# Nanobody mutants against a Eubacterium biotin carboxyl carrier protein

The starting design is a 126-residue nanobody (VHH) that sets all three CDRs against a loop-rich, largely acidic face of its target, the biotin carboxyl carrier protein of acetyl-CoA carboxylase from Eubacterium. All structures and outcomes here are computed, and none has been confirmed by experiment.

Target sequence: MGIDDIKNLIREVSQADIDTFEYEENNTRVYISKNSGGNNVSENISTEKNITKTDIADINMDNKEENINEKEIISPLVGTVYLAPGENEEPFVSVGDKIEKGQIVAIVEAMKLMNEIEADCSGTLKKICVKNGEAVEYAQSLFIIEE

Starting nanobody: EVQLQASGGGLVQAGGSLRLSCAASGRTRYIQAMAWFRQAPGKEREFVTAIGFSGDSTSYTDSVKGRFTISRDNAKNTVYLEMNSLKPEDTAVYYCATRGVGGINKVESPEKIKYWGQGTQVTVSS

Co-folded model of the target and the binder:
Amino acid sequence: MGIDDIKNLIREVSQADIDTFEYEENNTRVYISKNSGGNNVSENISTEKNITKTDIADINMDNKEENINEKEIISPLVGTVYLAPGENEEPFVSVGDKIEKGQIVAIVEAMKLMNEIEADCSGTLKKICVKNGEAVEYAQSLFIIEE
Amino acid sequence: EVQLQASGGGLVQAGGSLRLSCAASGRTRYIQAMAWFRQAPGKEREFVTAIGFSGDSTSYTDSVKGRFTISRDNAKNTVYLEMNSLKPEDTAVYYCATRGVGGINKVESPEKIKYWGQGTQVTVSS
């Protein structure tokens, strides 16, 4: 297993809609757990990764932005997301806004029931991950907040 | 659709204190950040302070830091401004304001405000 294979694996797992990934090949075991709700029973299996950290660190140098005081606000249900209180109204939040825990940031409509989505953390809105009127899945990221 | 009613102004001597209230009514469910502005005679309306939805985030213009405290009671849809160590320069009509939705940065300039209260006069004598 080459370093390029590990980089591709990390990229694919990071982009995949899964919480955990486990792979074992000969004398190498890879276990990746994302901090995305659900139960993270075993997060840190470290010894097999030591020989690859140097190359991973070099790649991560280009991403020296604040290492991830970022939190996601996710949809707790499947439905249609609306980013504003009504059709012709301004969005609840815009990129750059200061967001407070408990603040309503979106509505997810399911079966004609409107579910107000509250921020579960405080910070600055970095990204809106969905478009108004988009179908969203359970645990899908709606917003990224930098604390 | 949102109405704001400011009250609590009055005449006070320098060094004194006042407490302003701003009660919101109408469509208040989605009101997030709220702010106080003031307008002295012959001057433009200027930002004084703002508070976010939960009350954890606050912002103050430099001239009032340490003297003014903003707070809110969401159960009563009311925002308060405690003004201490008042100076003659604080004499103005004080307006409460909101955009409705949006965080604290959406209420820190007059052009971003959608709803204004009628104002309450604060006069600080020397």

Numbering runs sequentially along each chain and follows no antibody scheme. In CDR1, R27 and R29 form salt bridges with target E89 and E116, while Y30 lies against target P85, F92 and I104. In CDR2, F53, S54 and S57 hydrogen bond to target E100. CDR3 runs from a salt bridge between R99 and target E90, past target F92, to the strand carrying target D97 and K98.

Mutations always refer to the nanobody. Each mutant is made from, and compared with, the working design, meaning the best one so far.

## K106H

K106 in CDR3 rests against target D97 and forms a salt bridge with it. With histidine there, the mutant comes out about level in the prediction and is not kept.

H106 has no lasting contact with the target. Nanobody G102 also loses its backbone hydrogen bond to target F92, and nanobody I104 leaves target K98. The lysine's salt bridge seems to add little, as is common for exposed charge pairs, though the contacts do not explain why the other losses cost nothing.

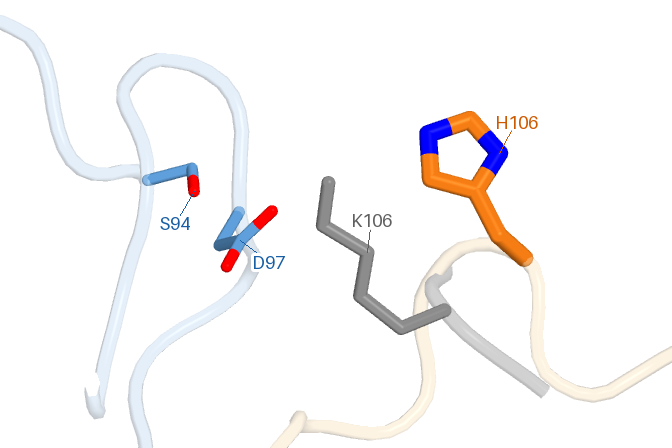
K106H beside target S94 and D97, with the old side chain in gray, the new one in orange and target residues in blue. Throughout, dashed lines are the polar contacts of just the one model drawn; a bond that most other predictions lack is treated as absent in the text.

## Y30L

Y30 in CDR1 lies against target P85, F92, I104 and E116, and hydrogen bonds to E116. The leucine mutant comes out far behind in the prediction and is dropped.

It cannot be placed on the target with confidence, so there are no new contacts to read. Leucine is hydrophobic too, but it probably lacks the reach and flat surface to cover this patch, and it has no hydroxyl to offer the glutamate.

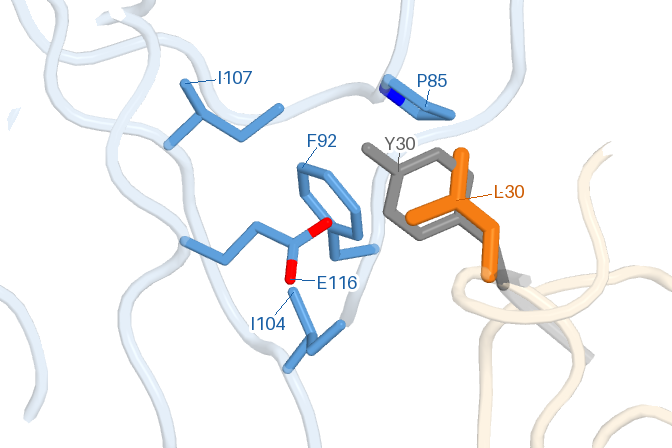
Y30L with target P85, F92, I104, I107 and E116.

## F53Y

F53 in CDR2 leans on target G102 and Q103 while its backbone hydrogen bonds to target E100. Tyrosine leaves the prediction essentially unchanged, so phenylalanine stays.

Y53 makes the same contacts. The added hydroxyl apparently finds neither a partner nor an obstacle.

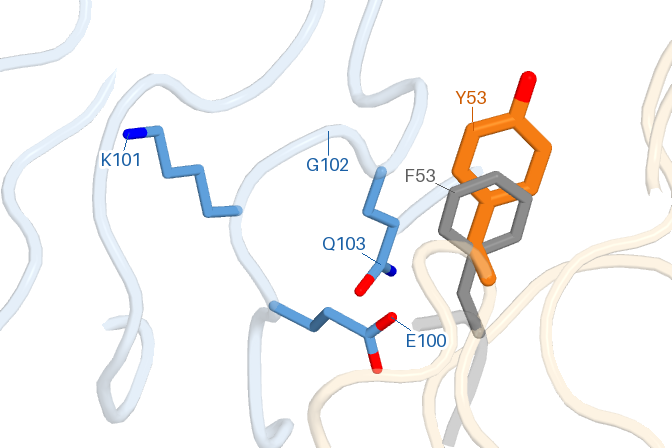
F53Y with target E100, K101, G102 and Q103.

## G55H

G55 in CDR2 only grazes target E100. The histidine mutant finishes roughly even with the working design and is set aside.

H55 rests on target K101 and hydrogen bonds to its backbone. Y30 gains contact with target I107, Q32 with target I104, and S54 with target G102. However, Y30 loses its hydrogen bond to target E116, and F53 lets go of target E100 and G102. The gains and losses plausibly cancel.

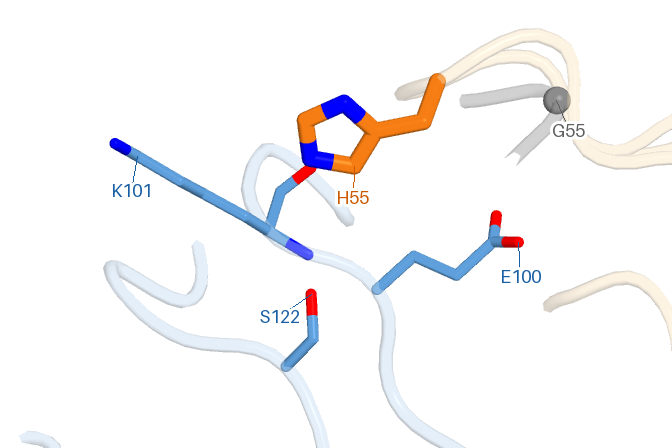
G55H with target E100, K101 and S122.

## Q32E + G52R + G55Y

Q32 in CDR1 sits against target Q103, while G52 and G55 in CDR2 just brush target E100. In the prediction this mutant falls far behind, and it is discarded.

No reliable binding arrangement emerges. Large side chains in place of both glycines may crowd or reshape CDR2, and E32 brings a negative charge toward an acidic surface. None of the three can be blamed individually.

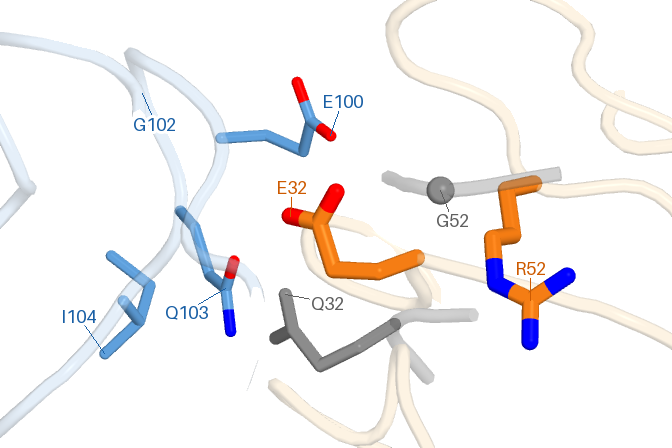
Q32E and G52R with target E100, G102, Q103 and I104.

## R29K + F53K + S57Y

R29 forms a salt bridge with target E116. F53 contacts target G102 and Q103 and bonds to E100 through its backbone, and S57 hydrogen bonds to target E100 through both backbone and side chain. This combination comes out ahead in the prediction and becomes the working design.

Y57 now lies against target E100 and hydrogen bonds to target S122. K53 rests on target I104, and K29 is only just in touch with target E116. Y30 loses its contact with target I104 and its bond to E116, and S54 sits less closely against target E100. The tyrosine's longer reach could account for the gain, as could a positive charge at 53 near an acidic surface, but the mutant does not separate them.

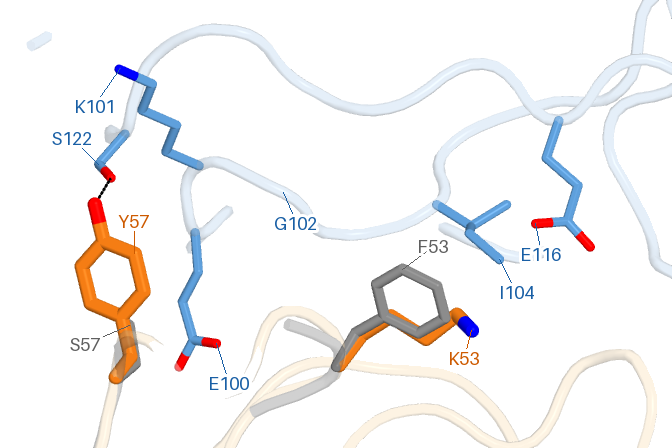
F53K and S57Y, with the old binder laid onto the new pose, among target E100, K101, G102, I104, E116 and S122.

## G102P

In this working design, nanobody G102 in CDR3 makes only light contact with target F92 and Q103. Proline puts the mutant far behind in the prediction, and glycine is retained.

The mutant has no dependable position on the target. Proline restricts the backbone and lacks the amide hydrogen that glycine can donate, so the loop may no longer fit here. Light contact evidently does not mean that a position is free to change.

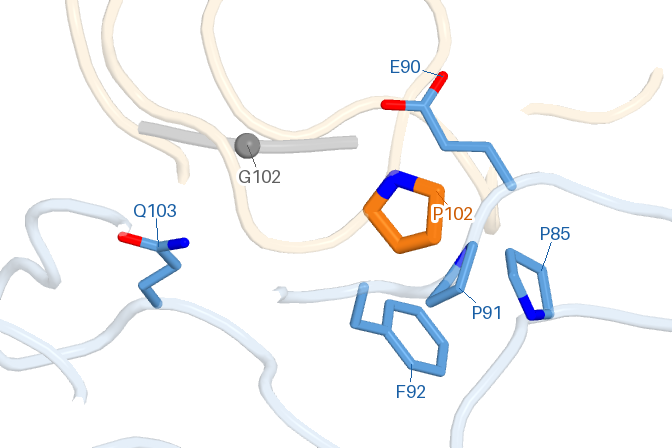
G102P, with the variant laid onto the earlier design's pose, near target P85, E90, P91, F92 and Q103.

## K106Q

K106 still forms its salt bridge with target D97. With glutamine, the mutant pulls ahead in the prediction and takes over as the working design.

Q106 hydrogen bonds to target D97 and lies against it. Y30 regains target I104 and its bond to E116, and V101 picks up target P91. A neutral amide of this length may fit the aspartate more snugly than a flexible lysine, helping the other loops settle. That agrees with K106H, which suggests the charge is dispensable but puts no contact in its place.

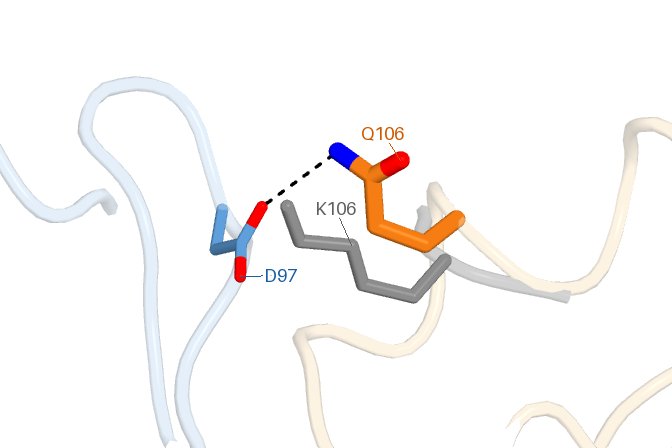
K106Q at target D97, with the old binder laid onto the new pose.

## Y30F + V101S + G103D

Y30 covers target P85, F92 and I104 and bonds to E116. In CDR3, V101 lies against target E90, P91 and F92, and the backbone of G103 hydrogen bonds to target D97. The prediction places this mutant far behind, so none of its mutations is kept.

Its placement on the target is too uncertain to read. Each mutation has a plausible cost: F30 lacks the hydroxyl, S101 gives up nonpolar surface, and D103 puts a negative charge near target D97. Their shares are unknown.

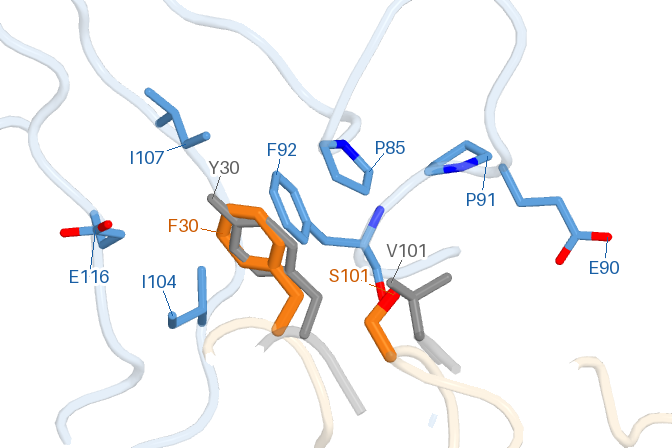
Y30F and V101S with target P85, E90, P91, F92, I104, I107 and E116.

## G102N

Nanobody G102 now makes a backbone-to-backbone hydrogen bond with target F92, and its backbone also bonds to target Q103. The asparagine mutant trails by a wide margin in the prediction and is dropped.

N102 merely skims target E90, P91 and F92. The disruption reaches CDR2, where D56 and Y57 lose their backbone bonds to target E100 and Y57 loses its bond to the backbone of target G123. Even a modest side chain seems to prevent the close approach that glycine allows.

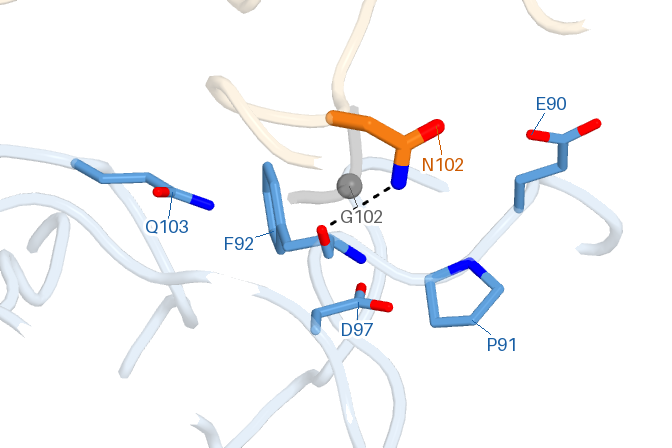
G102N with target E90, P91, F92, D97 and Q103.

## G102W

Tryptophan replaces the same glycine, whose backbone bonds to target F92 and Q103. This mutant comes out far behind in the prediction, and the working design stands.

No convincing complex forms. Since rigid, small polar and large aromatic replacements all fare badly, the position probably needs glycine's lack of a side chain, its backbone freedom, or both.

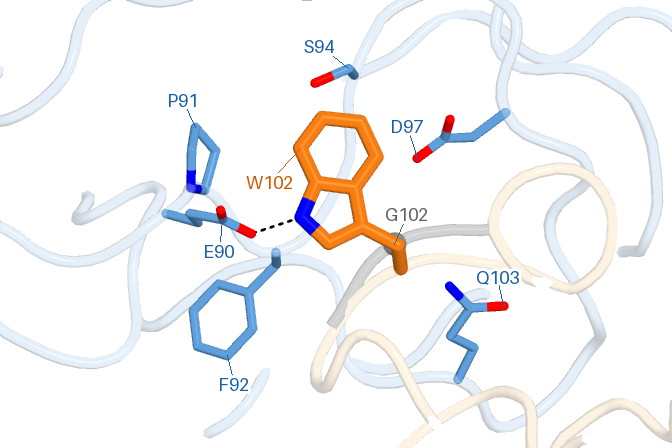
G102W with target E90, P91, F92, S94, D97 and Q103.

## S54T + D56E

In CDR2, S54 hydrogen bonds to target E100 through its side chain and backbone, and D56 does so through its backbone. The pair of mutations comes out ahead in the prediction, and both enter the working design.

Those bonds all survive. T54 additionally presses against target E100 and G102, while E56 lies along target E100 and hydrogen bonds to target S122. Y30 also moves snugly against target E116. Each residue grows by one carbon while keeping its chemistry, which likely fills space without disturbing the bonds, though neither can be credited alone.

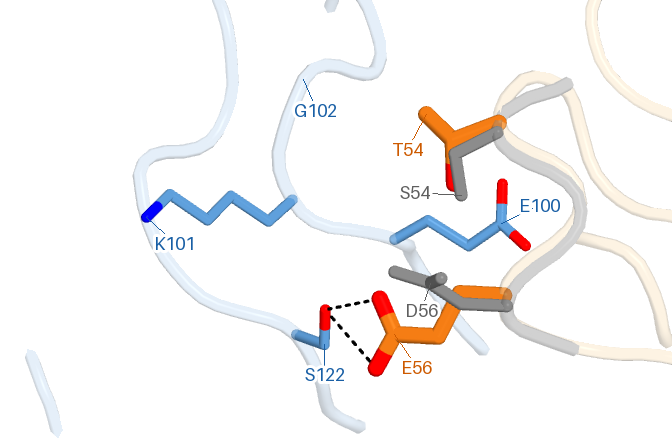
S54T and D56E with target E100, K101, G102 and S122.

## Y30G + G55L + R99M

Y30 contacts target P85, F92, I104 and E116, G55 is at the edge of target E100, and R99 in CDR3 forms a salt bridge with target E90. Together, the mutations leave the mutant far behind in the prediction, and it is not kept.

The nanobody shifts on the target. G30 hardly reaches target I104, L55 is no more engaged than the glycine, and M99 holds no stable contact. R27 loses its salt bridge to target E89, and E56 comes away from target E100. Given Y30L, removing the ring is a likely contributor, but the other mutations may matter too.

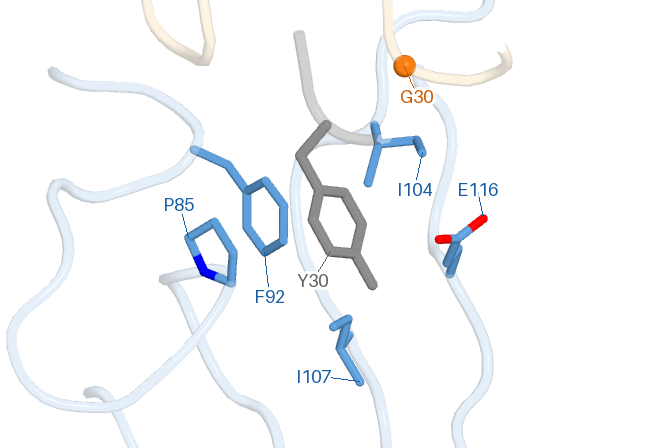
Y30G with target P85, F92, I104, I107 and E116.

## K53Y + G103F

The backbone of K53 hydrogen bonds to target E100, and that of G103 to target D97. In the prediction the mutant lands far behind the working design and is discarded.

It yields no trustworthy arrangement on the target. Tyrosine at 53 is tolerated in the starting design, which casts suspicion on a bulky ring at 103, where the backbone runs close to the target. CDR2 has changed since then, however, and loss of the lysine may also count.

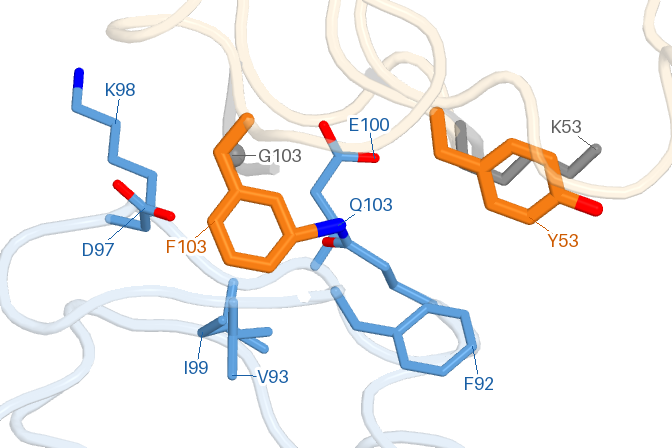
G103F and K53Y with target F92, V93, D97, K98, I99, E100 and Q103.

## K29R

K29 forms a salt bridge with target E116 in the current working design. Restoring arginine makes no real difference to the prediction, and lysine stays.

R29 forms the same salt bridge, so either positive side chain appears to serve. This also suggests that R29K contributes little to the earlier gain from R29K + F53K + S57Y.

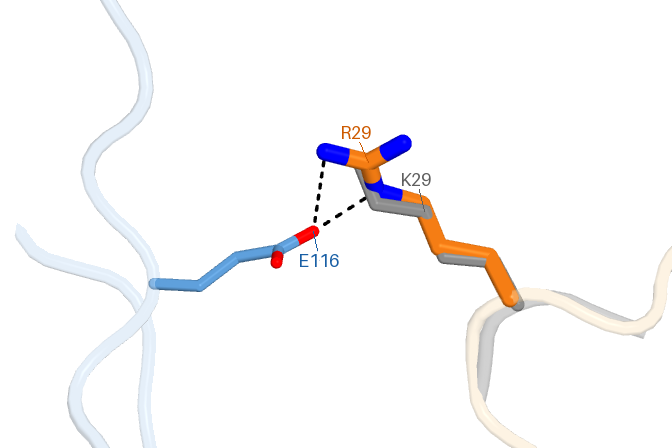
K29R beside target E116.

## Q106N

Q106 rests against target D97 and hydrogen bonds to it. The asparagine mutant comes out behind in the prediction, so glutamine remains.

N106 keeps no consistent hold on the target. Q32 trades target Q103 for I104, and Y30 gains target I107, but Y57 loosens from target S122 and V101 from target P91. The same amide on a chain one carbon shorter probably cannot reach the aspartate.

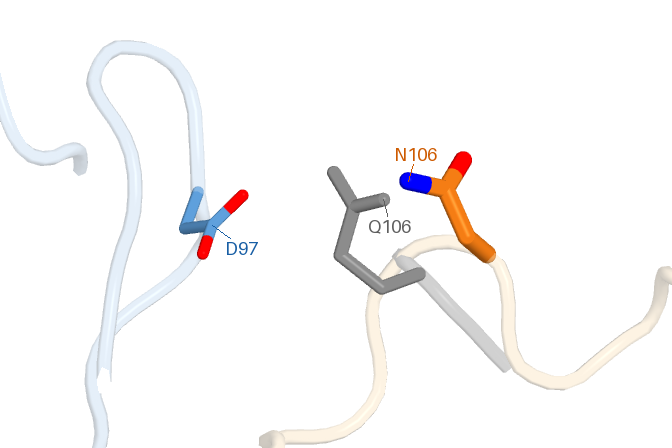
Q106N beside target D97.

## The resulting design

The best design overall carries R29K + F53K + S54T + D56E + S57Y + K106Q. It comes out far ahead of the starting design in the prediction, and its modelled interface is moderately confident.

Final sequence: EVQLQASGGGLVQAGGSLRLSCAASGRTKYIQAMAWFRQAPGKEREFVTAIGKTGEYTSYTDSVKGRFTISRDNAKNTVYLEMNSLKPEDTAVYYCATRGVGGINQVESPEKIKYWGQGTQVTVSS

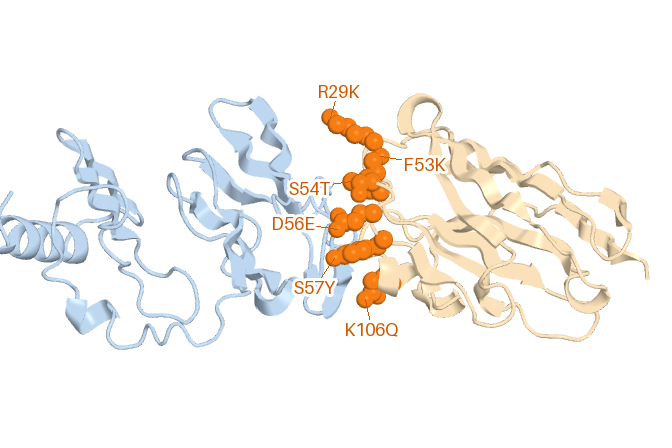
The whole final complex, with the target in pale blue, the nanobody in pale orange and the side chains that differ from the start as orange spheres.

## What this target wants from a binder

In CDR1, the predictions favor tyrosine at 30, with its ring over target P85, F92 and I104 and its hydroxyl at E116. Nearby acids are matched by positive residues: lysine or arginine at 29 for target E116, R27 for target E89 and, from CDR3, R99 for target E90. The separate worth of R27 and R99 is untested.

In CDR2, they favor backbone hydrogen bonds around target E100, with side chains that add contact while preserving that network. T54, E56 and Y57 do so, the latter two reaching target S122, although each is supported only as part of a combination. Position 53 accepts more than one kind of side chain.

In CDR3, they favor glycine at 102, which lets the backbone bond to target F92, and glutamine at 106, which reaches target D97. Keeping the nonpolar V101 and the small G103 looks prudent, though both are changed only alongside other mutations.

The predictions argue against any side chain at 102, loss of the ring at 30 and shortening the amide at 106. Bulk or negative charge at 103 and large residues at both 52 and 55 are suspect on weaker evidence.